Minibinder variants against a PadR family transcription regulator

The binder covers a helical face and the neighboring strands and loop of its target, a transcription regulator PadR N-terminal domain-containing protein from Bacillota. This surface mixes tyrosines and leucines with charged side chains. The structures and binding effects described here are all model predictions, and experiments might show something different.

Target sequence: MDKSQMMKGILEGCILKIIDKSETYGYEIVEQLQRYGFADVKEGTLYPLLLRLEKKGLIAATFKPSPLGPKRKYYNLTEPGKEYVAGFYEVWNEVKQTVEEIFSEEAER

Starting binder, 85 residues: SLITEDEVTAILEELAEQYAGWILKFRNAERFTLYEMYSWFAVDMREIAVTGMLAEDATDEEDDALLERLEPIFDEQLEKLKAKV

Backbone model:
């Protein structure tokens, strides 16, 4: 079992929480994820995840105009996205507690 | 209507020229970092491919397969952009 496989269902919740903290864009999300230890995340692997979250209506893109260059795509949570993040964190805490209880009992044996 | 991989490649080459022009025009103005410009370029390439080559109701698996298949093209265009600026 590698970290990437274990994290597939968790990574989307983490991305949503990063976006919840502040309006942001793809490079900044990559940098934050890498600082938290997701070293294999790159913009090429991040973009499909963001596309999926946008299609689910959990995030929305805003294009900030630039009179001197390309439009800048920024992401924000929608109201469903905010609800998803809150629910994700509660479920995560339940899963975390269950796993630690099971492993703690076995470790004491 | 959907476009071909060859048509997308031509569009991405034109996009790289456009980004090169913006980077060279604004390099001394410091309005954008190179990392920000490369990030926006990377997103634009993928959006062009997905919206141009796949139906709007494409599945997540179809999106992933296309983006994975085109990754060498995206990498090549990014390297070409970096070489121009």
């Amino acid at each position: 079992m590698d970290k990437s496989q274990m994290m597939k269902g968790i990574l989307e919740g983490c991305i949503l929480k990063i976006i919840d903290k502040s309006e942001t864009y793809g490079y900044e999300i990559v940098e934050q994820l890498q600082r938290y230890g997701f070293a294999d995340v790159k913009e090429g692997t991040l973009y499909p995840l963001l596309l999926r979250l946008e299609k689910k209506g959990l995030i929305a893109a805003t294009f900030k105009p630039s009179p001197l260059g390309p439009k800048r795509k920024y992401y924000n949570l929608t109201e469903p996205g905010k609800e998803y993040v809150a629910g994700f964190y509660e479920v995560w805490n339940e899963v975390k507690q269950t796993v630690e209880e099971i492993f703690s009992e076995e470790a004491e044996r | 209507s959907l476009i071909t991989e060859d048509e997308v490649t031509a569009i991405l080459e034109e996009l790289a020229e456009q980004y090169a022009g913006w980077i060279l025009k604004f390099r001394n103005a410091e309005r954008f970092t190179l990392y920000e410009m490369y990030s926006w370029f990377a997103v634009d390439m993928r959006e062009i491919a997905v919206t141009g080559m796949l139906a709007e109701d494409a599945t997540d698996e179809e999106d992933d397969a296309l983006l994975e298949r085109l990754e060498p093209i995206f990498d090549e265009q990014l390297e070409k952009l970096k070489a121009k600026v």

The binder's first helix and the loop after it lie against target Leu68, Gly69 and Pro70. Its second helix runs across target Tyr27, Glu43 and Tyr47 and reaches Arg72 and Lys73 on a target strand, while its third helix meets target Leu51, Arg52 and Lys55. Each round makes replacements in the baseline, meaning the best binder so far, and is judged against it.

1. Arg46→Tyr replaces a second-helix arginine that rests on target Gly44 and Tyr47. Predicted affinity is essentially unchanged, and the starting design remains the baseline. The tyrosine covers the same target residues. Binder Ala42 picks up target Glu43, while binder Glu47 and Leu67 lose packing around target Tyr47, so the ring seems to rearrange contacts without a net benefit.

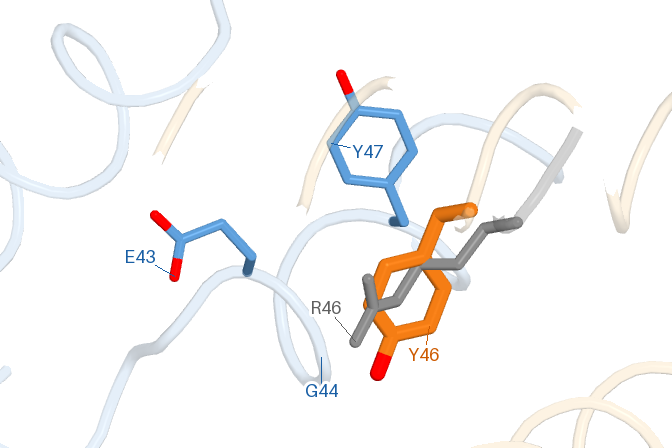
Arg46→Tyr beside target Glu43, Gly44 and Tyr47, with the old side chain in gray, the new one in orange and target residues in blue. Each close-up shows one of several predicted models, with close polar atoms joined by dashes; the text goes by what most predictions agree on, which may be fewer bonds.

2. Phe26→Tyr and Asp63→Gln come together. Phe26, in the first helix, touches target Leu68, and Asp63, in the third, lies against target Leu51 and forms a salt bridge with target Lys55. The pair is predicted to destabilize the complex severely and is dropped. The variant cannot be placed reliably, so its contacts are unknown. Losing the charge opposite the lysine is a plausible cause, but the added hydroxyl could also contribute.

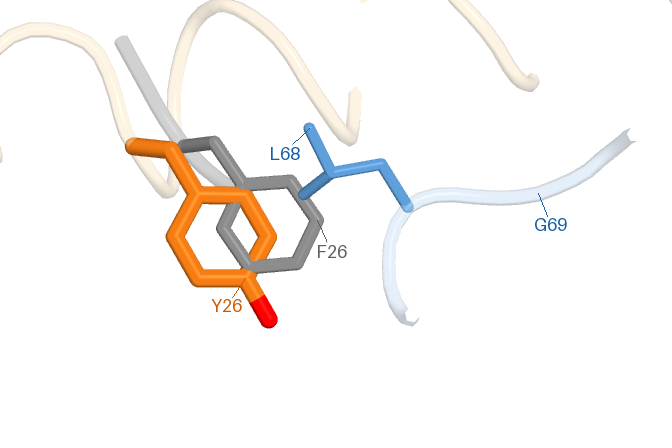
Phe26→Tyr with target Leu68 and Gly69.

3. Phe32→Glu changes a residue in the loop before the second helix that only grazes target Arg72. Predicted affinity is lower, so Phe32 stays. No dependable bound arrangement emerges, and so slight an original contact does not explain the loss. Perhaps the ring helps shape the binder's own loop.

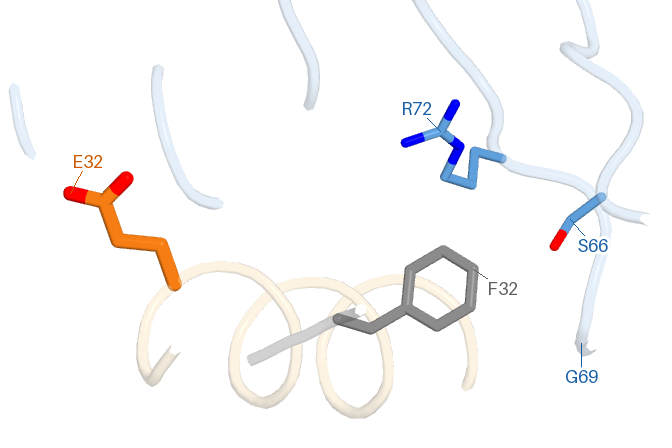
Phe32→Glu, overlaid on the baseline's pose, near target Ser66, Gly69 and Arg72.

4. Glu47→Leu exchanges a second-helix glutamate that sits against target Tyr47 and Lys73 and pairs with the lysine's charge. This is expected to reduce affinity sharply, and it is not kept. The model is unsure how the variant would sit. Leucine retains a hydrocarbon surface but cannot make a salt bridge, which suggests that the carboxylate matters here.

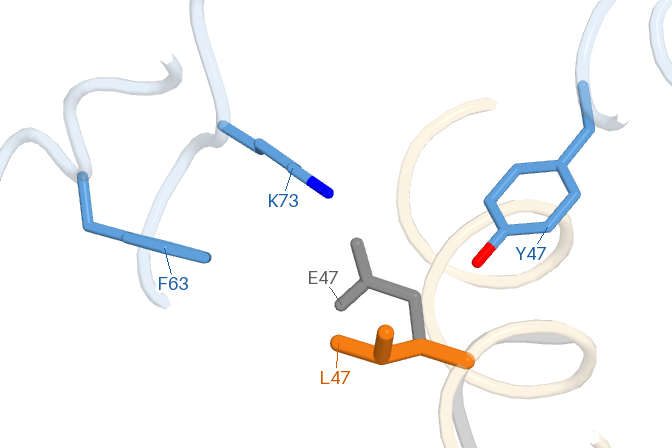
Glu47→Leu, superimposed on the baseline's pose, with target Tyr47, Phe63 and Lys73.

5. Trp40→Ser replaces a second-helix ring that leans on target Arg72. Predicted affinity decreases, and the baseline stands. The bound geometry is too uncertain to assign new contacts. My reading is that serine gives up the broad surface against the arginine and brings no compensating charge attraction.

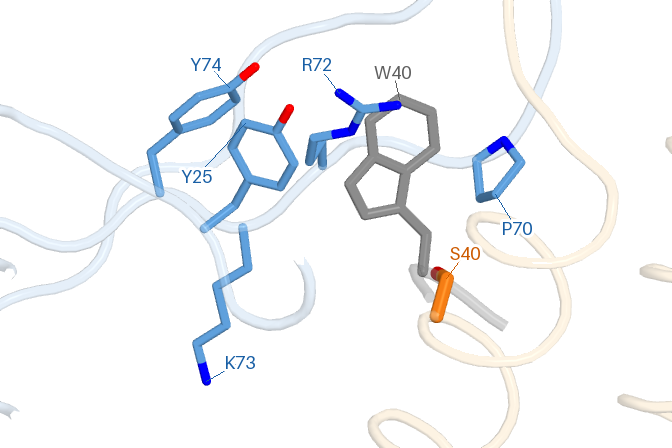
Trp40→Ser among target Tyr25, Pro70, Arg72, Lys73 and Tyr74.

6. This round combines Arg31→Met, at a loop position touching target Leu68, with Glu47→Trp, at the glutamate contacting target Tyr47 and Lys73. Predicted affinity is much lower, and neither replacement is carried forward. There is no trustworthy structure to inspect. Loss of the salt bridge to target Lys73 would fit round 4, although the methionine's share cannot be separated out.

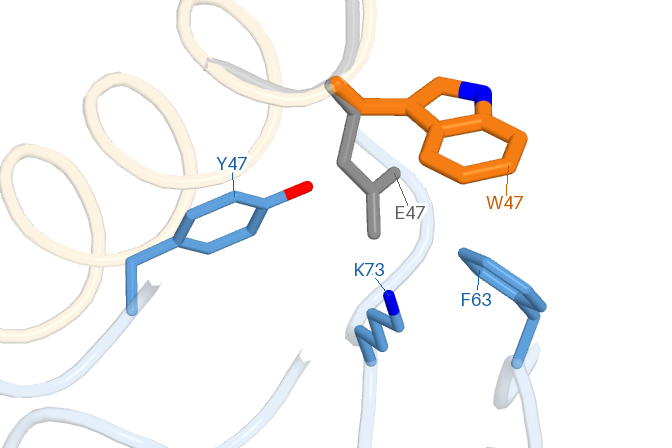
Glu47→Trp, laid onto the baseline's pose, with target Tyr47, Phe63 and Lys73.

7. Tyr35→Lys alters a residue early in the second helix, where the binder's tyrosine lies against target Tyr27. Predicted affinity increases greatly, and this variant becomes the baseline. Lys35 keeps the contact with target Tyr27 and adds a salt bridge to target Glu31. Elsewhere, binder Ala42 meets target Glu43, and binder Asp60 loses its salt bridge to target Arg52. Lysine probably suits the site because its methylene groups can lie along the ring while its amino group reaches the acid.

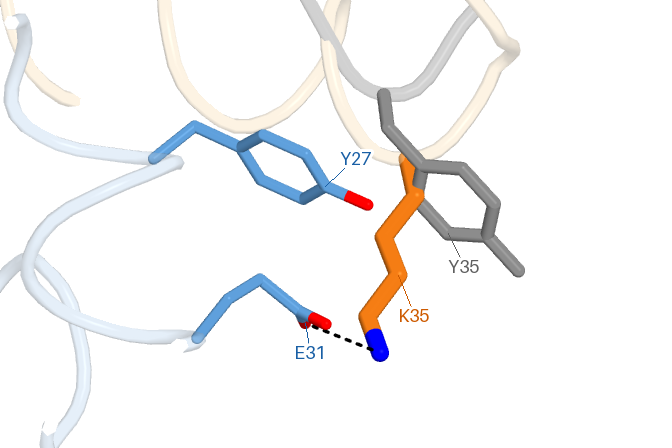
Tyr35→Lys with target Tyr27 and Glu31.

8. Val50→Glu changes a valine late in the second helix that contacts target Leu51. The replacement is predicted to destabilize the complex strongly, so the valine is retained. The variant's placement is unresolved, but a carboxylate against leucine would likely pay for shedding water while giving up a nonpolar contact.

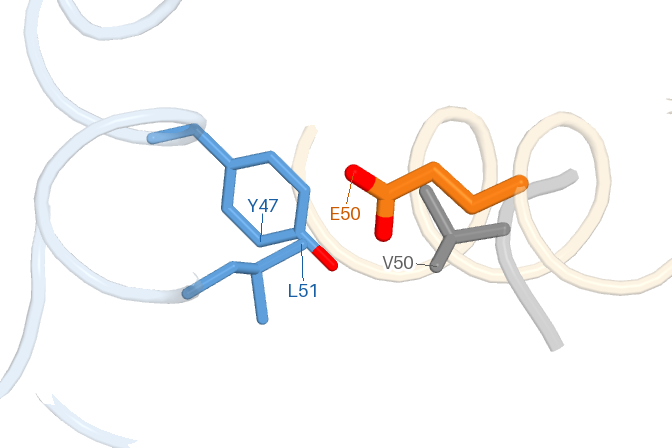
Val50→Glu next to target Tyr47 and Leu51.

9. Ala58→Ser is paired with Asp63→Gln. Ala58, in the loop before the third helix, makes a backbone hydrogen bond to target Lys55, while Asp63 bridges to that lysine and touches target Leu51. Predicted affinity decreases steeply, and both are discarded. No new contacts can be read with confidence. Asp63→Gln is shared with round 2, which casts suspicion on the lost salt bridge, though that replacement is never tested alone.

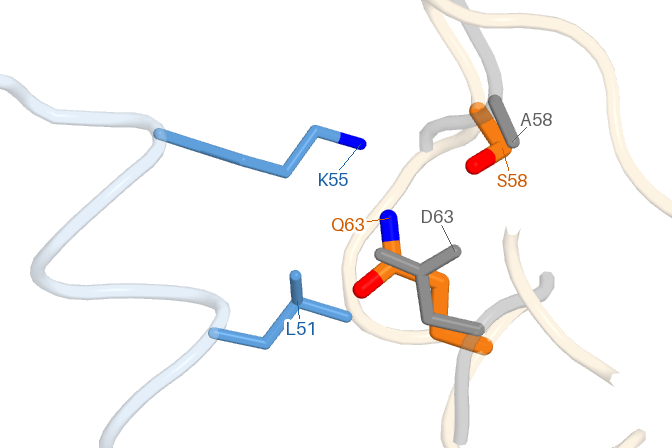
Asp63→Gln and Ala58→Ser with target Leu51 and Lys55.

10. Glu47→Tyr replaces a glutamate that now hydrogen-bonds to target Tyr47, in addition to its packing and its salt bridge with target Lys73. The change is expected to reduce affinity greatly, and Glu47 stays. Its binding mode is left uncertain. Tyrosine can form hydrogen bonds but, like leucine and tryptophan, is uncharged, so the position appears to need an acid, although bulk and shape may also matter.

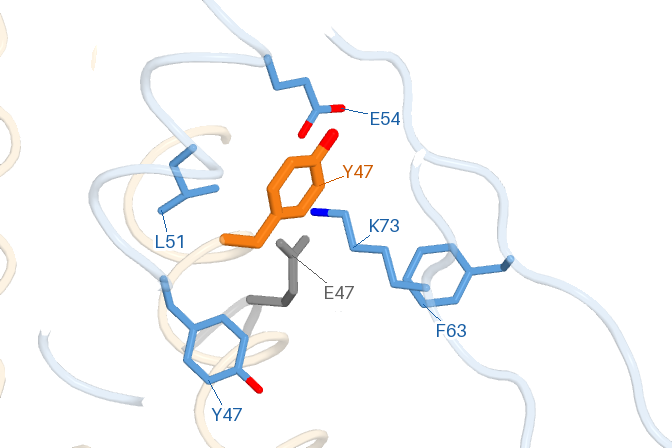
Glu47→Tyr amid target Tyr47, Leu51, Glu54, Phe63 and Lys73.

11. Ala29→Asp and Trp40→Asp are made together. Ala29, in the loop after the first helix, has no persistent target contact, and Trp40 now rests on target Tyr25 and Arg72. Predicted affinity is higher, and both enter the baseline. Asp29 touches target Leu68, and Asp40 forms a salt bridge with target Arg72, as does binder Glu36. Binder Arg31 settles against target Leu68 and binder Glu47 reaches target Phe63, while binder Lys35 loses its bridge to target Glu31. Aspartate may supply the charge pairing that serine lacked in round 5, but neither replacement can be credited alone.

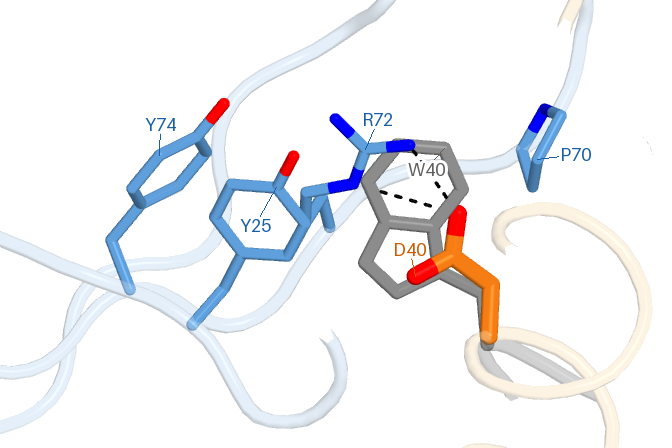
Trp40→Asp with target Tyr25, Pro70, Arg72 and Tyr74.

12. Arg31→Glu reverses the charge of a loop residue lying on target Leu68. Predicted affinity stays about level, and the baseline keeps its arginine. The glutamate only brushes target Pro67 and Leu68. Neither is charged, which may be why the sign of this side chain matters so little.

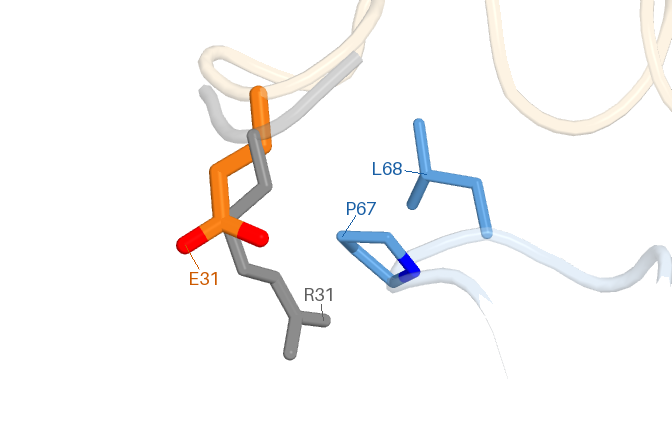
Arg31→Glu beside target Pro67 and Leu68.

13. Phe26→Ser shortens a first-helix side chain that also contacts target Leu68. The complex is predicted to be about as stable as before, so the replacement is not adopted. Serine still touches the leucine, suggesting that the full ring contributes little in this baseline.

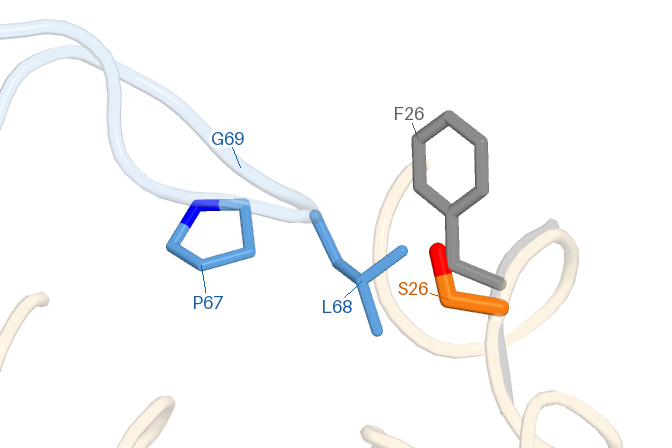
Phe26→Ser near target Pro67, Leu68 and Gly69.

14. Val43→Phe changes the middle of the second helix, where the valine touches target Tyr47. This is predicted to stabilize the complex, and it joins the baseline. Phe43 keeps that contact and extends to target Gly26, Val30, Glu43 and Leu46, apparently filling a recess between target helices that valine leaves open. Binder Lys35 regains its bridge to target Glu31, and binder Phe32 and Glu36 gain packing against target Leu68 and Arg72, respectively. Binder Ser39 gives up a hydrogen bond to the backbone of target Tyr27.

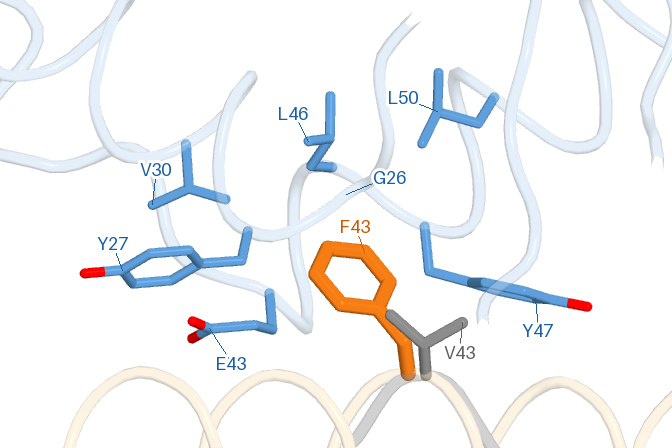
Val43→Phe with target Gly26, Tyr27, Val30, Glu43, Leu46, Tyr47 and Leu50.

15. Arg46→Leu returns to the arginine over target Gly44 and Tyr47. There is no appreciable change in predicted affinity, and Arg46 remains. Leucine contacts target Glu43 and Tyr47. Since tyrosine and leucine each match arginine, covering the target's ring seems more relevant here than carrying a charge.

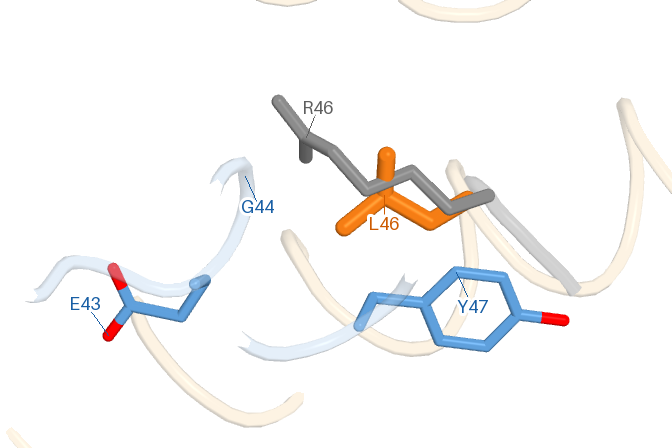
Arg46→Leu alongside target Glu43, Gly44 and Tyr47.

16. Phe43→Asn and Arg46→Gly alter neighboring turns of the second helix. Phe43 occupies the recess by target Val30, Leu46 and Tyr47, and Arg46 covers target Gly44 and Tyr47. Together they are expected to reduce affinity drastically, and the baseline is unchanged. The model settles on no convincing complex. A polar amide in the recess, a missing side chain and glycine's tendency to loosen helices could each contribute.

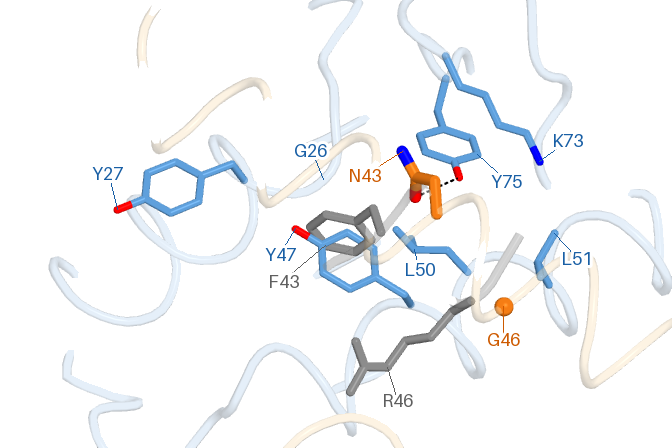
Phe43→Asn and Arg46→Gly with target Gly26, Tyr27, Tyr47, Leu50, Leu51, Lys73 and Tyr75.

17. Phe43→Val restores the earlier residue at the recess, alongside Ala58→Ile at the loop position whose backbone bonds to target Lys55. Predicted affinity is far lower, and the pair is set aside. Val43 reaches only target Tyr47, and Ile58 scarcely meets target Lys55. Binder Glu36 and Asp40 lose packing against target Arg72, as does binder Val50 against target Tyr47. Undoing round 14 probably accounts for part of the loss, and the branched isoleucine may add to it by disturbing the loop.

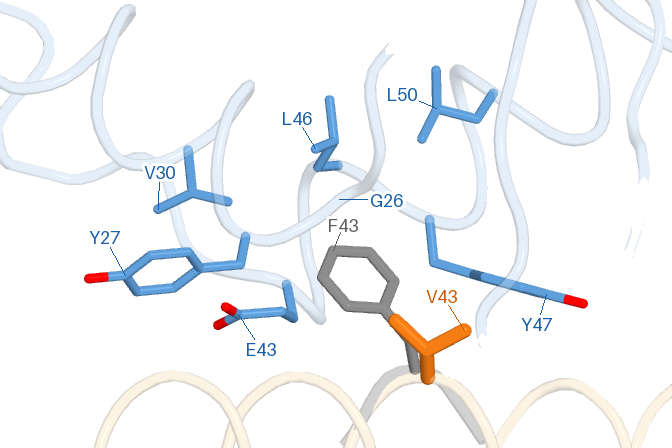
Phe43→Val with target Gly26, Tyr27, Val30, Glu43, Leu46, Tyr47 and Leu50.

18. Trp22→Tyr swaps a first-helix aromatic that lies over target Gly69 and Pro70. Predicted affinity is much the same, and the tryptophan is kept. Tyrosine holds on to the proline but loses the glycine, so a smaller ring appears sufficient.

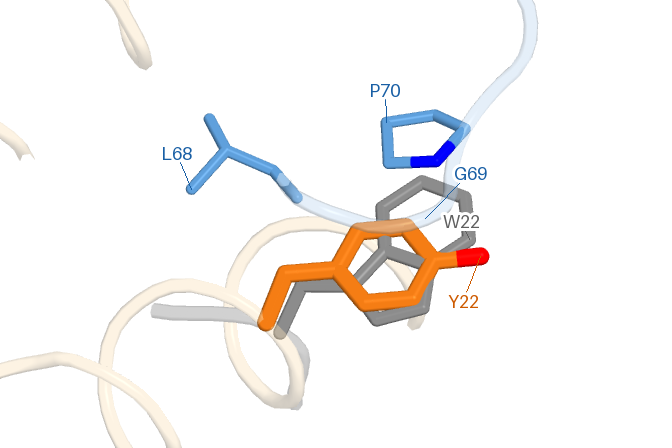
Trp22→Tyr near target Leu68, Gly69 and Pro70.

The best design overall is the baseline from round 14, carrying Ala29→Asp, Tyr35→Lys, Trp40→Asp and Val43→Phe. Its predicted affinity is far higher than that of the starting design, and its interface is modelled with confidence.

Final binder sequence: SLITEDEVTAILEELAEQYAGWILKFRNDERFTLKEMYSDFAFDMREIAVTGMLAEDATDEEDDALLERLEPIFDEQLEKLKAKV

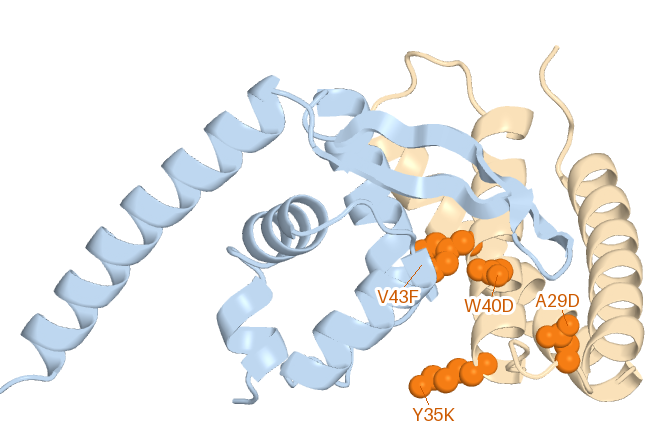
The whole final complex, with the target in pale blue, the binder in pale orange and the side chains that differ from the start as orange spheres.

The predictions favor a binder whose second helix combines nonpolar packing with well-matched charges. They prefer phenylalanine at binder position 43, reaching toward target Val30 and Leu46, and a nonpolar residue such as valine at 50, against target Leu51. Around these they favor lysine at 35, by target Tyr27 and Glu31, and glutamate at 47, opposite target Lys73. Aspartate at 40 appears to suit target Arg72, though it is tested only together with aspartate at 29. The case for keeping binder Ala58 and Asp63 near target Lys55 likewise rests on paired replacements.

Binder positions 22, 26, 31 and 46 tolerate the single replacements tried, without any predicted gain. The changes to avoid are an uncharged, bulky residue at 47, glutamate at 50 or 32, serine at 40, and a smaller side chain in place of the ring at 43.